Biochemist: How does a nanobody grip a surface where histidines and tyrosines lie among charged side chains, so that burying a ring risks stranding a polar group? That is the problem on this fibronectin type-III domain of human receptor-type tyrosine-protein phosphatase C.

The target: PPSQVWNMTVSMTSDNSMHVKCRPPRDRNGPHERYHLEVEAGNTLVRNESHKNCDFRVKDLQYSTDYTFKAYFHNGDYPGEPFILHHSTSYNS

The starting nanobody: QVQLVESGGGLVQSGDSLRLSCTASGRTSGILLMGWYRQAPGKRRELVADITSTGSIIYADSVKGRFTISRDNTKDTVYLQMNSLKPEDTAVYYCNAFNFSERRSYWGKGTQVTVSS

This is the structural model for those sequences.
Amino acid sequence: PPSQVWNMTVSMTSDNSMHVKCRPPRDRNGPHERYHLEVEAGNTLVRNESHKNCDFRVKDLQYSTDYTFKAYFHNGDYPGEPFILHHSTSYNS
Amino acid sequence: QVQLVESGGGLVQSGDSLRLSCTASGRTSGILLMGWYRQAPGKRRELVADITSTGSIIYADSVKGRFTISRDNTKDTVYLQMNSLKPEDTAVYYCNAFNFSERRSYWGKGTQVTVSS
């Protein structure tokens, strides 16, 4: 399996939008490069995205809500361990 | 608990076209990504193309402009149109699917494509 992605960041782009980025894993260990992002509120998956680059724009999240962002690399055969960060949205003004 | 069934392989001449198809059955609701990989004798398995349920596509550089991947989400089927085939495209072609809820990949049994000069 690939190693974990690194230098993951989550930053607000609006009160209910996030920009998620990461760096490629040190060891890809396979023929393919896909990055997956899972976004959870509590234990509920609310977003699931797959991109060629570790760069995700997550919009229309609920305001004043705690989210868990899990990013991982997939080499075609196996997913890597997710890098996990927590971030909350702001109040709707 | 996903089964992938490929079809469409065969023996063709250089310059010919083939169309592969792969249908997923079983617990398909979690499938985000489907695609095609190939493995020639003595070589590592390599990506040919993949496509997400929302239409994001990646092609290997060696097939860009010659191969086209498409997907029918209502049938859980992915297609690979292979044009201008070359002897170097000779390989076993494997269908692949990634189920996000399980975080698990599934592979088909493969279909042989042989391109003679």
């Amino acid at each position: 399996p690939p190693s974990q992605v690194w230098n993951m960041t989550v930053s607000m782009t609006s009160d209910n939008s996030m920009h998620v980025k990461c760096r490629p894993p040190r060891d890809r260990n396979g023929p393919h490069e896909r990055y997956h992002l899972e976004v959870e509120a509590g234990n509920t998956l609310v977003r699931n995205e797959s991109h060629k680059n570790c760069d995700f724009r997550v919009k229309d999240l609920q305001y004043s809500t705690d989210y868990t962002f899990k990013a991982y690399f997939h080499n075609g055969d196996y997913p890597g361990e997710p890098f996990i960060l927590h971030h909350s949205t702001s109040y709707n003004s | 608990q996903v089964q992938l069934v490929e079809s469409g392989g065969g023996l063709v001449q250089s310059g010919d076209s083939l169309r592969l198809s792969c249908t997923a059955s079983g617990r398909t609701s979690g499938i985000l990504l489907m695609g095609w990989y190939r493995q020639a004798p003595g070589k590592r398995r390599e990506l040919v193309a993949d496509i997400t349920s929302t239409g994001s596509i990646i092609y290997a550089d060696s097939v860009k402009g010659r191969f086209t991947i498409s997907r029918d989400n209502t049938k859980d089927t992915v297609y690979l149109q292979m044009n201008s085939l070359k002897p170097e495209d000779t390989a076993v072609y494997y269908c692949n699917a990634f189920n996000f809820s399980e975080r698990r990949s599934y592979w088909g049994k493969g279909t042989q494509v042989t391109v003679s000069s």

Structural biologist: Every structure and outcome here comes from computation, and none from an assay. Numbering runs sequentially along each chain, with no antibody scheme.

Biochemist: The first step is S105R in the binder's CDR3, where serine hydrogen-bonds to target H74 and the backbone of target D77. Where does it land relative to the start?

Structural biologist: Far below it in predicted binding, with no reliable placement on the target. Arginine is probably too long to keep those close bonds.

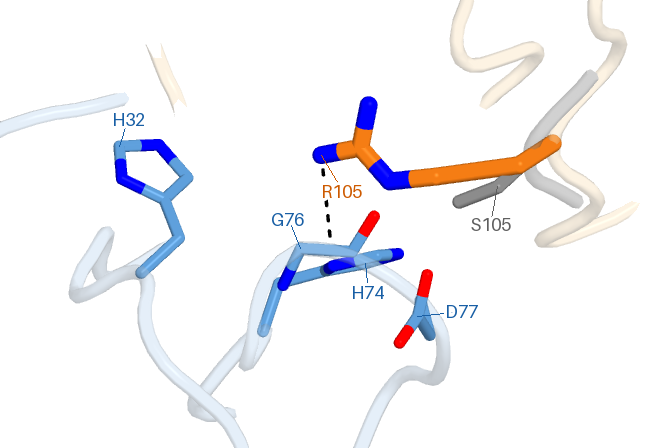
S105R beside target H32, H74, G76 and D77, with the old side chain gray, the new one orange and target residues blue. Each close-up shows one of several predicted models, with close polar atoms joined by dashes; the text follows the consensus of the predictions, so the two can differ.

Biochemist: Binder D50 in CDR2 hydrogen-bonds to target H32 and salt-bridges target R34, while F98 in CDR3 lies against target H36, Y72 and H74. How does D50Y/F98Y change binding?

Structural biologist: It sharply erodes predicted binding, and no convincing complex forms. Losing the charge pair is a plausible cause, but the swaps aren't separated.

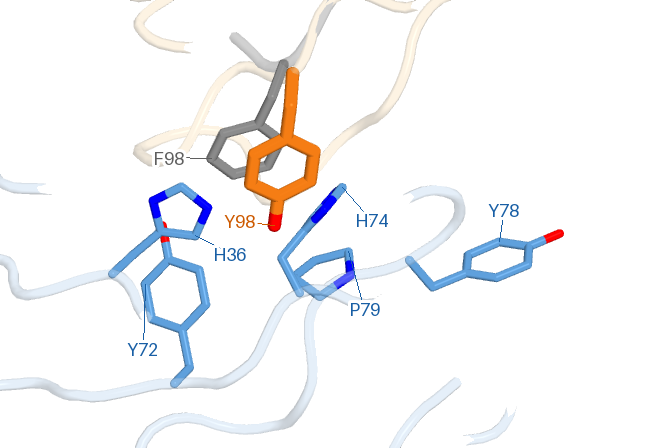
F98Y, laid onto the earlier design's pose, with target H36, Y72, H74, Y78 and P79.

Biochemist: L33 in CDR1 rests on target R34, which I57 in CDR2 only grazes. Claim: L33F/I57R and the start bind about equally. True or false?

Structural biologist: False; it is predicted to bind far worse, and its placement is uncertain. The ring might crowd target R34, or the added positive charge might repel it.

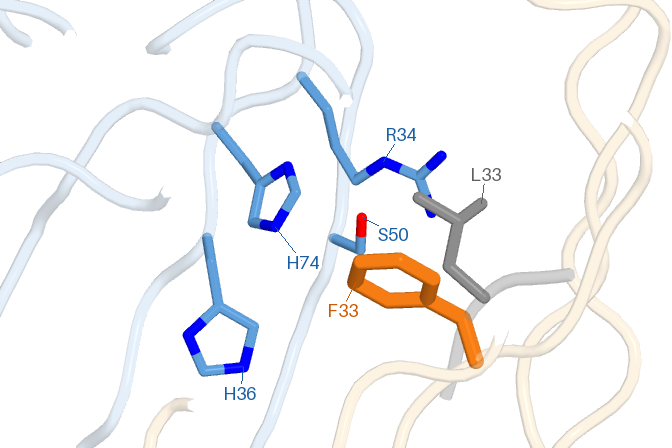
L33F with target R34, H36, S50 and H74.

Biochemist: F100 in CDR3 leans on target L45 and N48. Where does F100S land?

Structural biologist: Far above the start in the predictions, so it becomes the current lead and the base for further swaps. Serine hydrogen-bonds to target N48, whose amide probably suits a small polar partner better than a phenyl ring. Binder R103 also no longer sits close to the like-charged target K70.

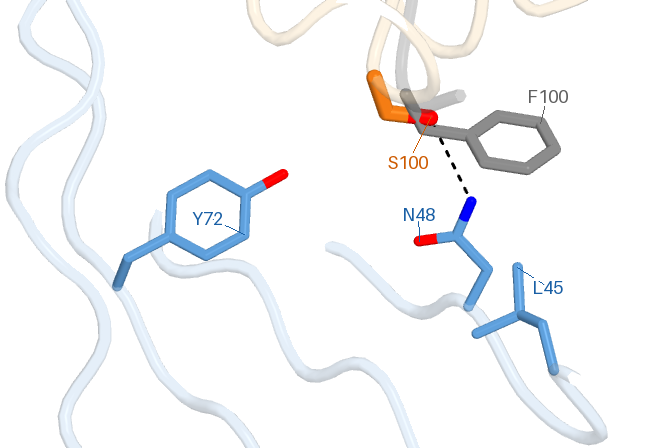
F100S with target L45, N48 and Y72.

Biochemist: L32 in CDR1 brushes target H36, N48 and S50, and T52 in CDR2 brushes target R34 and S50. What does L32V/T52I do to binding?

Structural biologist: It greatly weakens modelled binding, leaving no trustworthy arrangement. Such light contacts don't explain so large a loss.

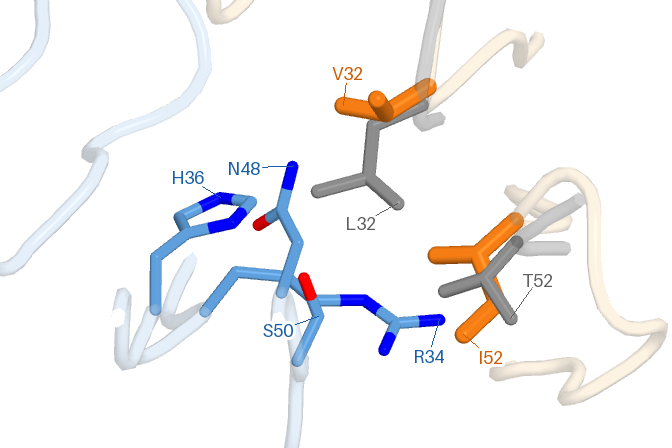
L32V/T52I with target R34, H36, N48 and S50.

Biochemist: L32P changes that lightly touching leucine alone. True or false: it binds about as well as the current lead?

Structural biologist: False; expected binding is far worse, with no dependable docking. Proline restricts the backbone and removes its amide hydrogen, which may distort CDR1.

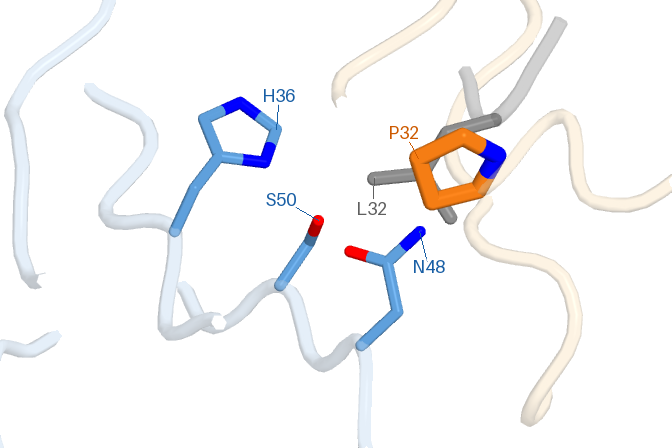
L32P with target H36, N48 and S50.

Biochemist: In the current lead, binder F98 nestles among target H36, Y72, H74 and P79. Where does F98H land?

Structural biologist: Far below the lead, by prediction. Histidine still meets target H36 and H74 and hydrogen-bonds to Y72 and H74, but loses P79, while binder S105 lets go of target D77. The new bonds may not repay the cost of taking a polar ring out of water.

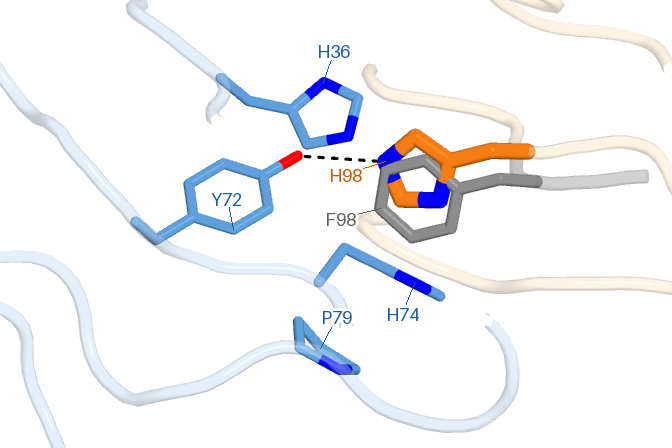
F98H with target H36, Y72, H74 and P79.

Biochemist: L33R/F98Y changes that same phenylalanine and the binder leucine resting on target R34. How does binding respond?

Structural biologist: Computed binding drops steeply, and the nanobody finds no clear seat. Arginine could repel target R34, or tyrosine's hydroxyl could crowd the ring cluster.

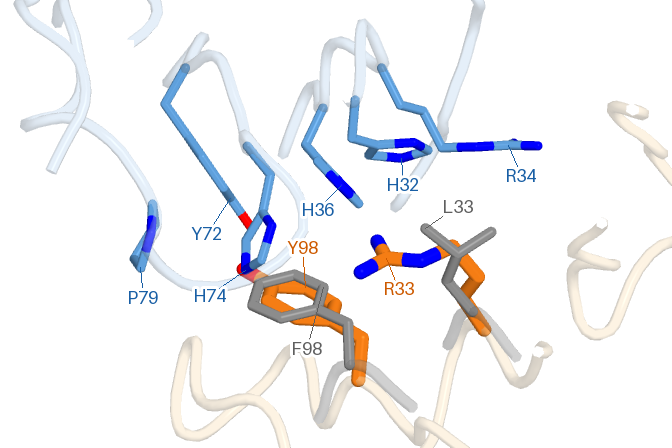
L33R/F98Y with target H32, R34, H36, Y72, H74 and P79.

Biochemist: Binder T52 skims target R34 and S50, and binder S100 hydrogen-bonds to target N48. Claim: T52Q/S100A matches the current lead.

Structural biologist: False; it is predicted to bind much worse, without a credible complex. Alanine cannot make serine's side-chain bond, though the longer glutamine may also contribute.

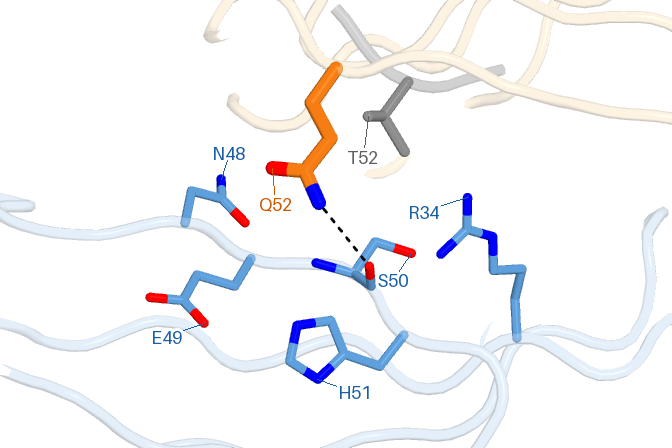
T52Q with target R34, N48, E49, S50 and H51.

Biochemist: The next step, S100G, changes only that partner of target N48. Where does it land?

Structural biologist: Below the current lead in predicted binding. Glycine merely grazes target E38, N48 and Y72, binder F98 loses target P79, and binder R103 again nears target K70. This suggests that serine offers a useful hydroxyl as well as small size.

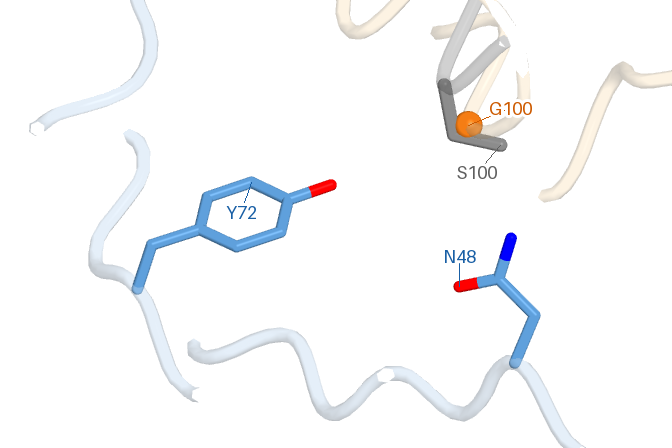
S100G with target N48 and Y72.

Biochemist: R103 in CDR3 salt-bridges target E38 and lies against target Y72, while binder L32 skims target H36, N48 and S50. What is the effect of L32Y/R103Q?

Structural biologist: It erodes modelled binding badly, and the geometry is unresolved. Added bulk in CDR1 or lost charge in CDR3 could be responsible.

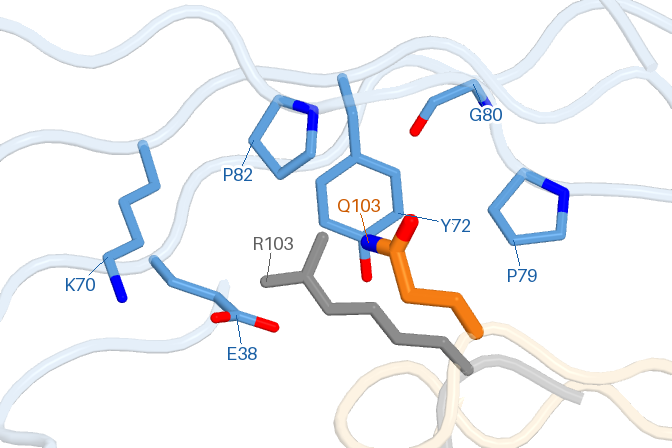
R103Q, laid onto the earlier design's pose, with target E38, K70, Y72, P79, G80 and P82.

Biochemist: F98V replaces the ring touching target H36, Y72, H74 and P79. True or false: binding stays about equal?

Structural biologist: False; it is predicted to be worse. Valine retains only target H74, and binder N96 and S105 lose their hydrogen bonds to the target. It costs less than histidine does, so nonpolar character probably matters here alongside reach.

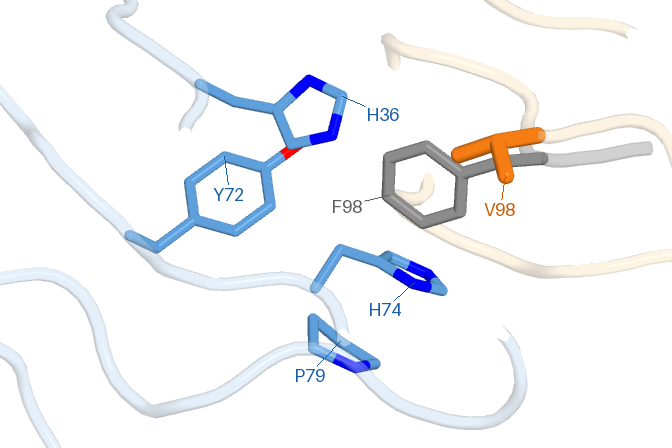
F98V with target H36, Y72, H74 and P79.

Biochemist: S56 in CDR2 hydrogen-bonds through its backbone to target R34. Where does S56Q land?

Structural biologist: On par in the predictions, so the current lead stays. The backbone bond persists, and glutamine adds a bond to target H51, perhaps offset by the cost of pinning a flexible side chain.

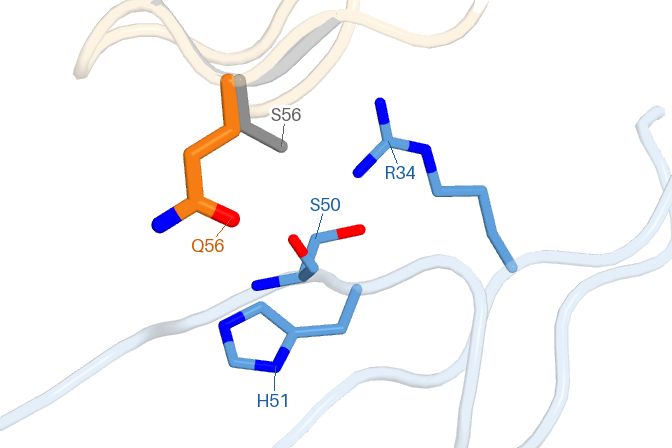
S56Q with target R34, S50 and H51.

Biochemist: I58 in CDR2 sits against target H32, R34 and K52. How does I58Q change binding?

Structural biologist: It strongly reduces expected binding. Glutamine keeps target K52 and bonds to the backbone of target E33, but gives up the packing against H32 and R34. That nonpolar cover seems worth more than the bond.

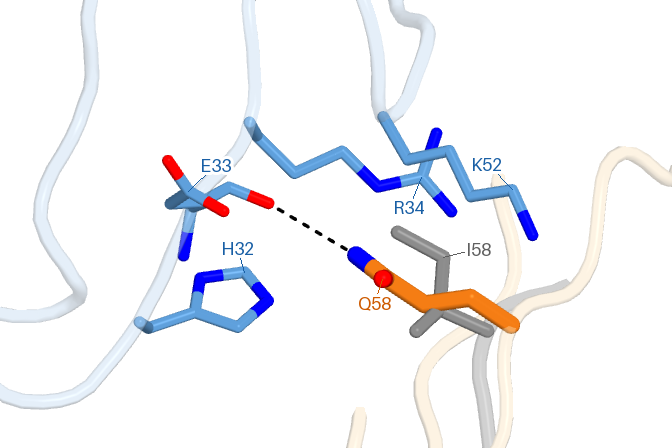
I58Q with target H32, E33, R34 and K52.

Biochemist: Binder L32 lightly touches target H36, N48 and S50, and binder I57 just reaches target R34. Claim: L32E/I57Q binds about like the current lead.

Structural biologist: False; computed binding is far worse, with no settled orientation. Both swaps make a nonpolar position polar, but the faint contacts leave the loss unexplained.

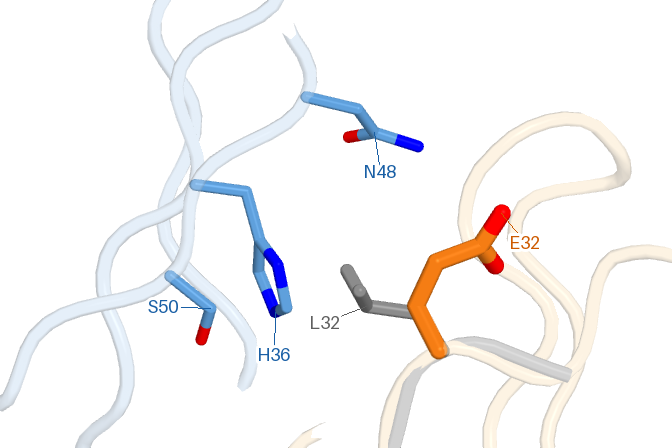
L32E, laid onto the earlier design's pose, with target H36, N48 and S50.

Biochemist: Binder D50 engages target H32 and R34, and the backbone of binder S56 bonds to that same arginine. Where does D50A/S56D land?

Structural biologist: Far below the current lead, by prediction, and it cannot be placed with confidence. An acid at binder position 56 apparently cannot stand in for the one at 50, though it may do harm of its own.

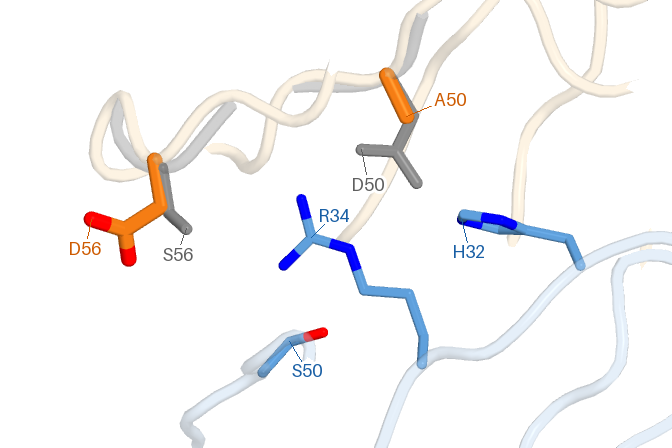
D50A/S56D, laid onto the earlier design's pose, with target H32, R34 and S50.

Biochemist: Binder S56 has that backbone bond to target R34, while binder S105 bonds to target H74 and the backbone of target D77, also resting against D77. What does S56N/S105T do?

Structural biologist: It greatly boosts predicted binding and becomes the current lead. Those contacts remain, asparagine adds a side-chain bond to target R34, and threonine adds packing against target H74. Binder R103 trades its salt bridge with target E38 for contact with target P79 and a bond to the backbone of target G80. Both swaps plausibly reinforce existing contacts, but neither can be credited alone.

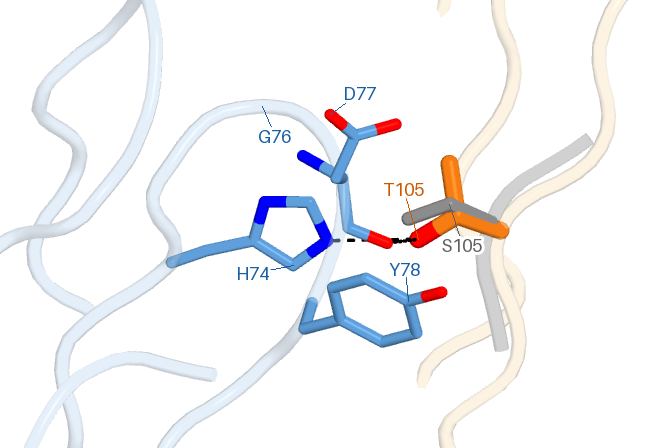
S105T with target H74, G76, D77 and Y78.

Biochemist: Which design is best overall?

Structural biologist: The one carrying S56N/F100S/S105T, predicted to bind far better than the start, with a confidently modelled interface.

Its sequence: QVQLVESGGGLVQSGDSLRLSCTASGRTSGILLMGWYRQAPGKRRELVADITSTGNIIYADSVKGRFTISRDNTKDTVYLQMNSLKPEDTAVYYCNAFNSSERRTYWGKGTQVTVSS

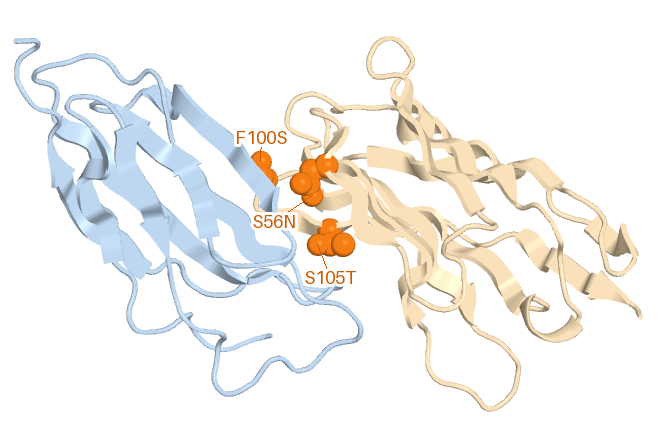
The whole final complex, with the target pale blue, the binder pale orange and the side chains that differ from the start as orange spheres.

Biochemist: So what does this target want from a binder?

Structural biologist: The predictions favor a grip on two patches. Around target H32 and R34, they favor an acid at binder position 50 and nonpolar packing from binder L33 and I58, with framework Y37 and L47 against the histidine. Across target H36, Y72, H74 and P79, they favor phenylalanine at binder position 98, while binder N96 and W107 bond to the neighboring target loop at G76 and D77.

Around those patches, they favor compact hydrogen-bonding side chains: binder S100 facing target N48, and binder N56 and T105, supported only as a pair, facing target R34 and target H74 and D77 respectively.

They argue against trading packing for hydrogen bonds at binder positions 58 and 98, and against valine at 98, arginine at 105, proline at 32, and phenylalanine or glycine at 100. Every variant that alters binder L32 fares poorly, so light contact is no guarantee of freedom. Keeping binder L33, D50, T52, I57 and R103 also looks prudent, though that evidence comes only from combined swaps.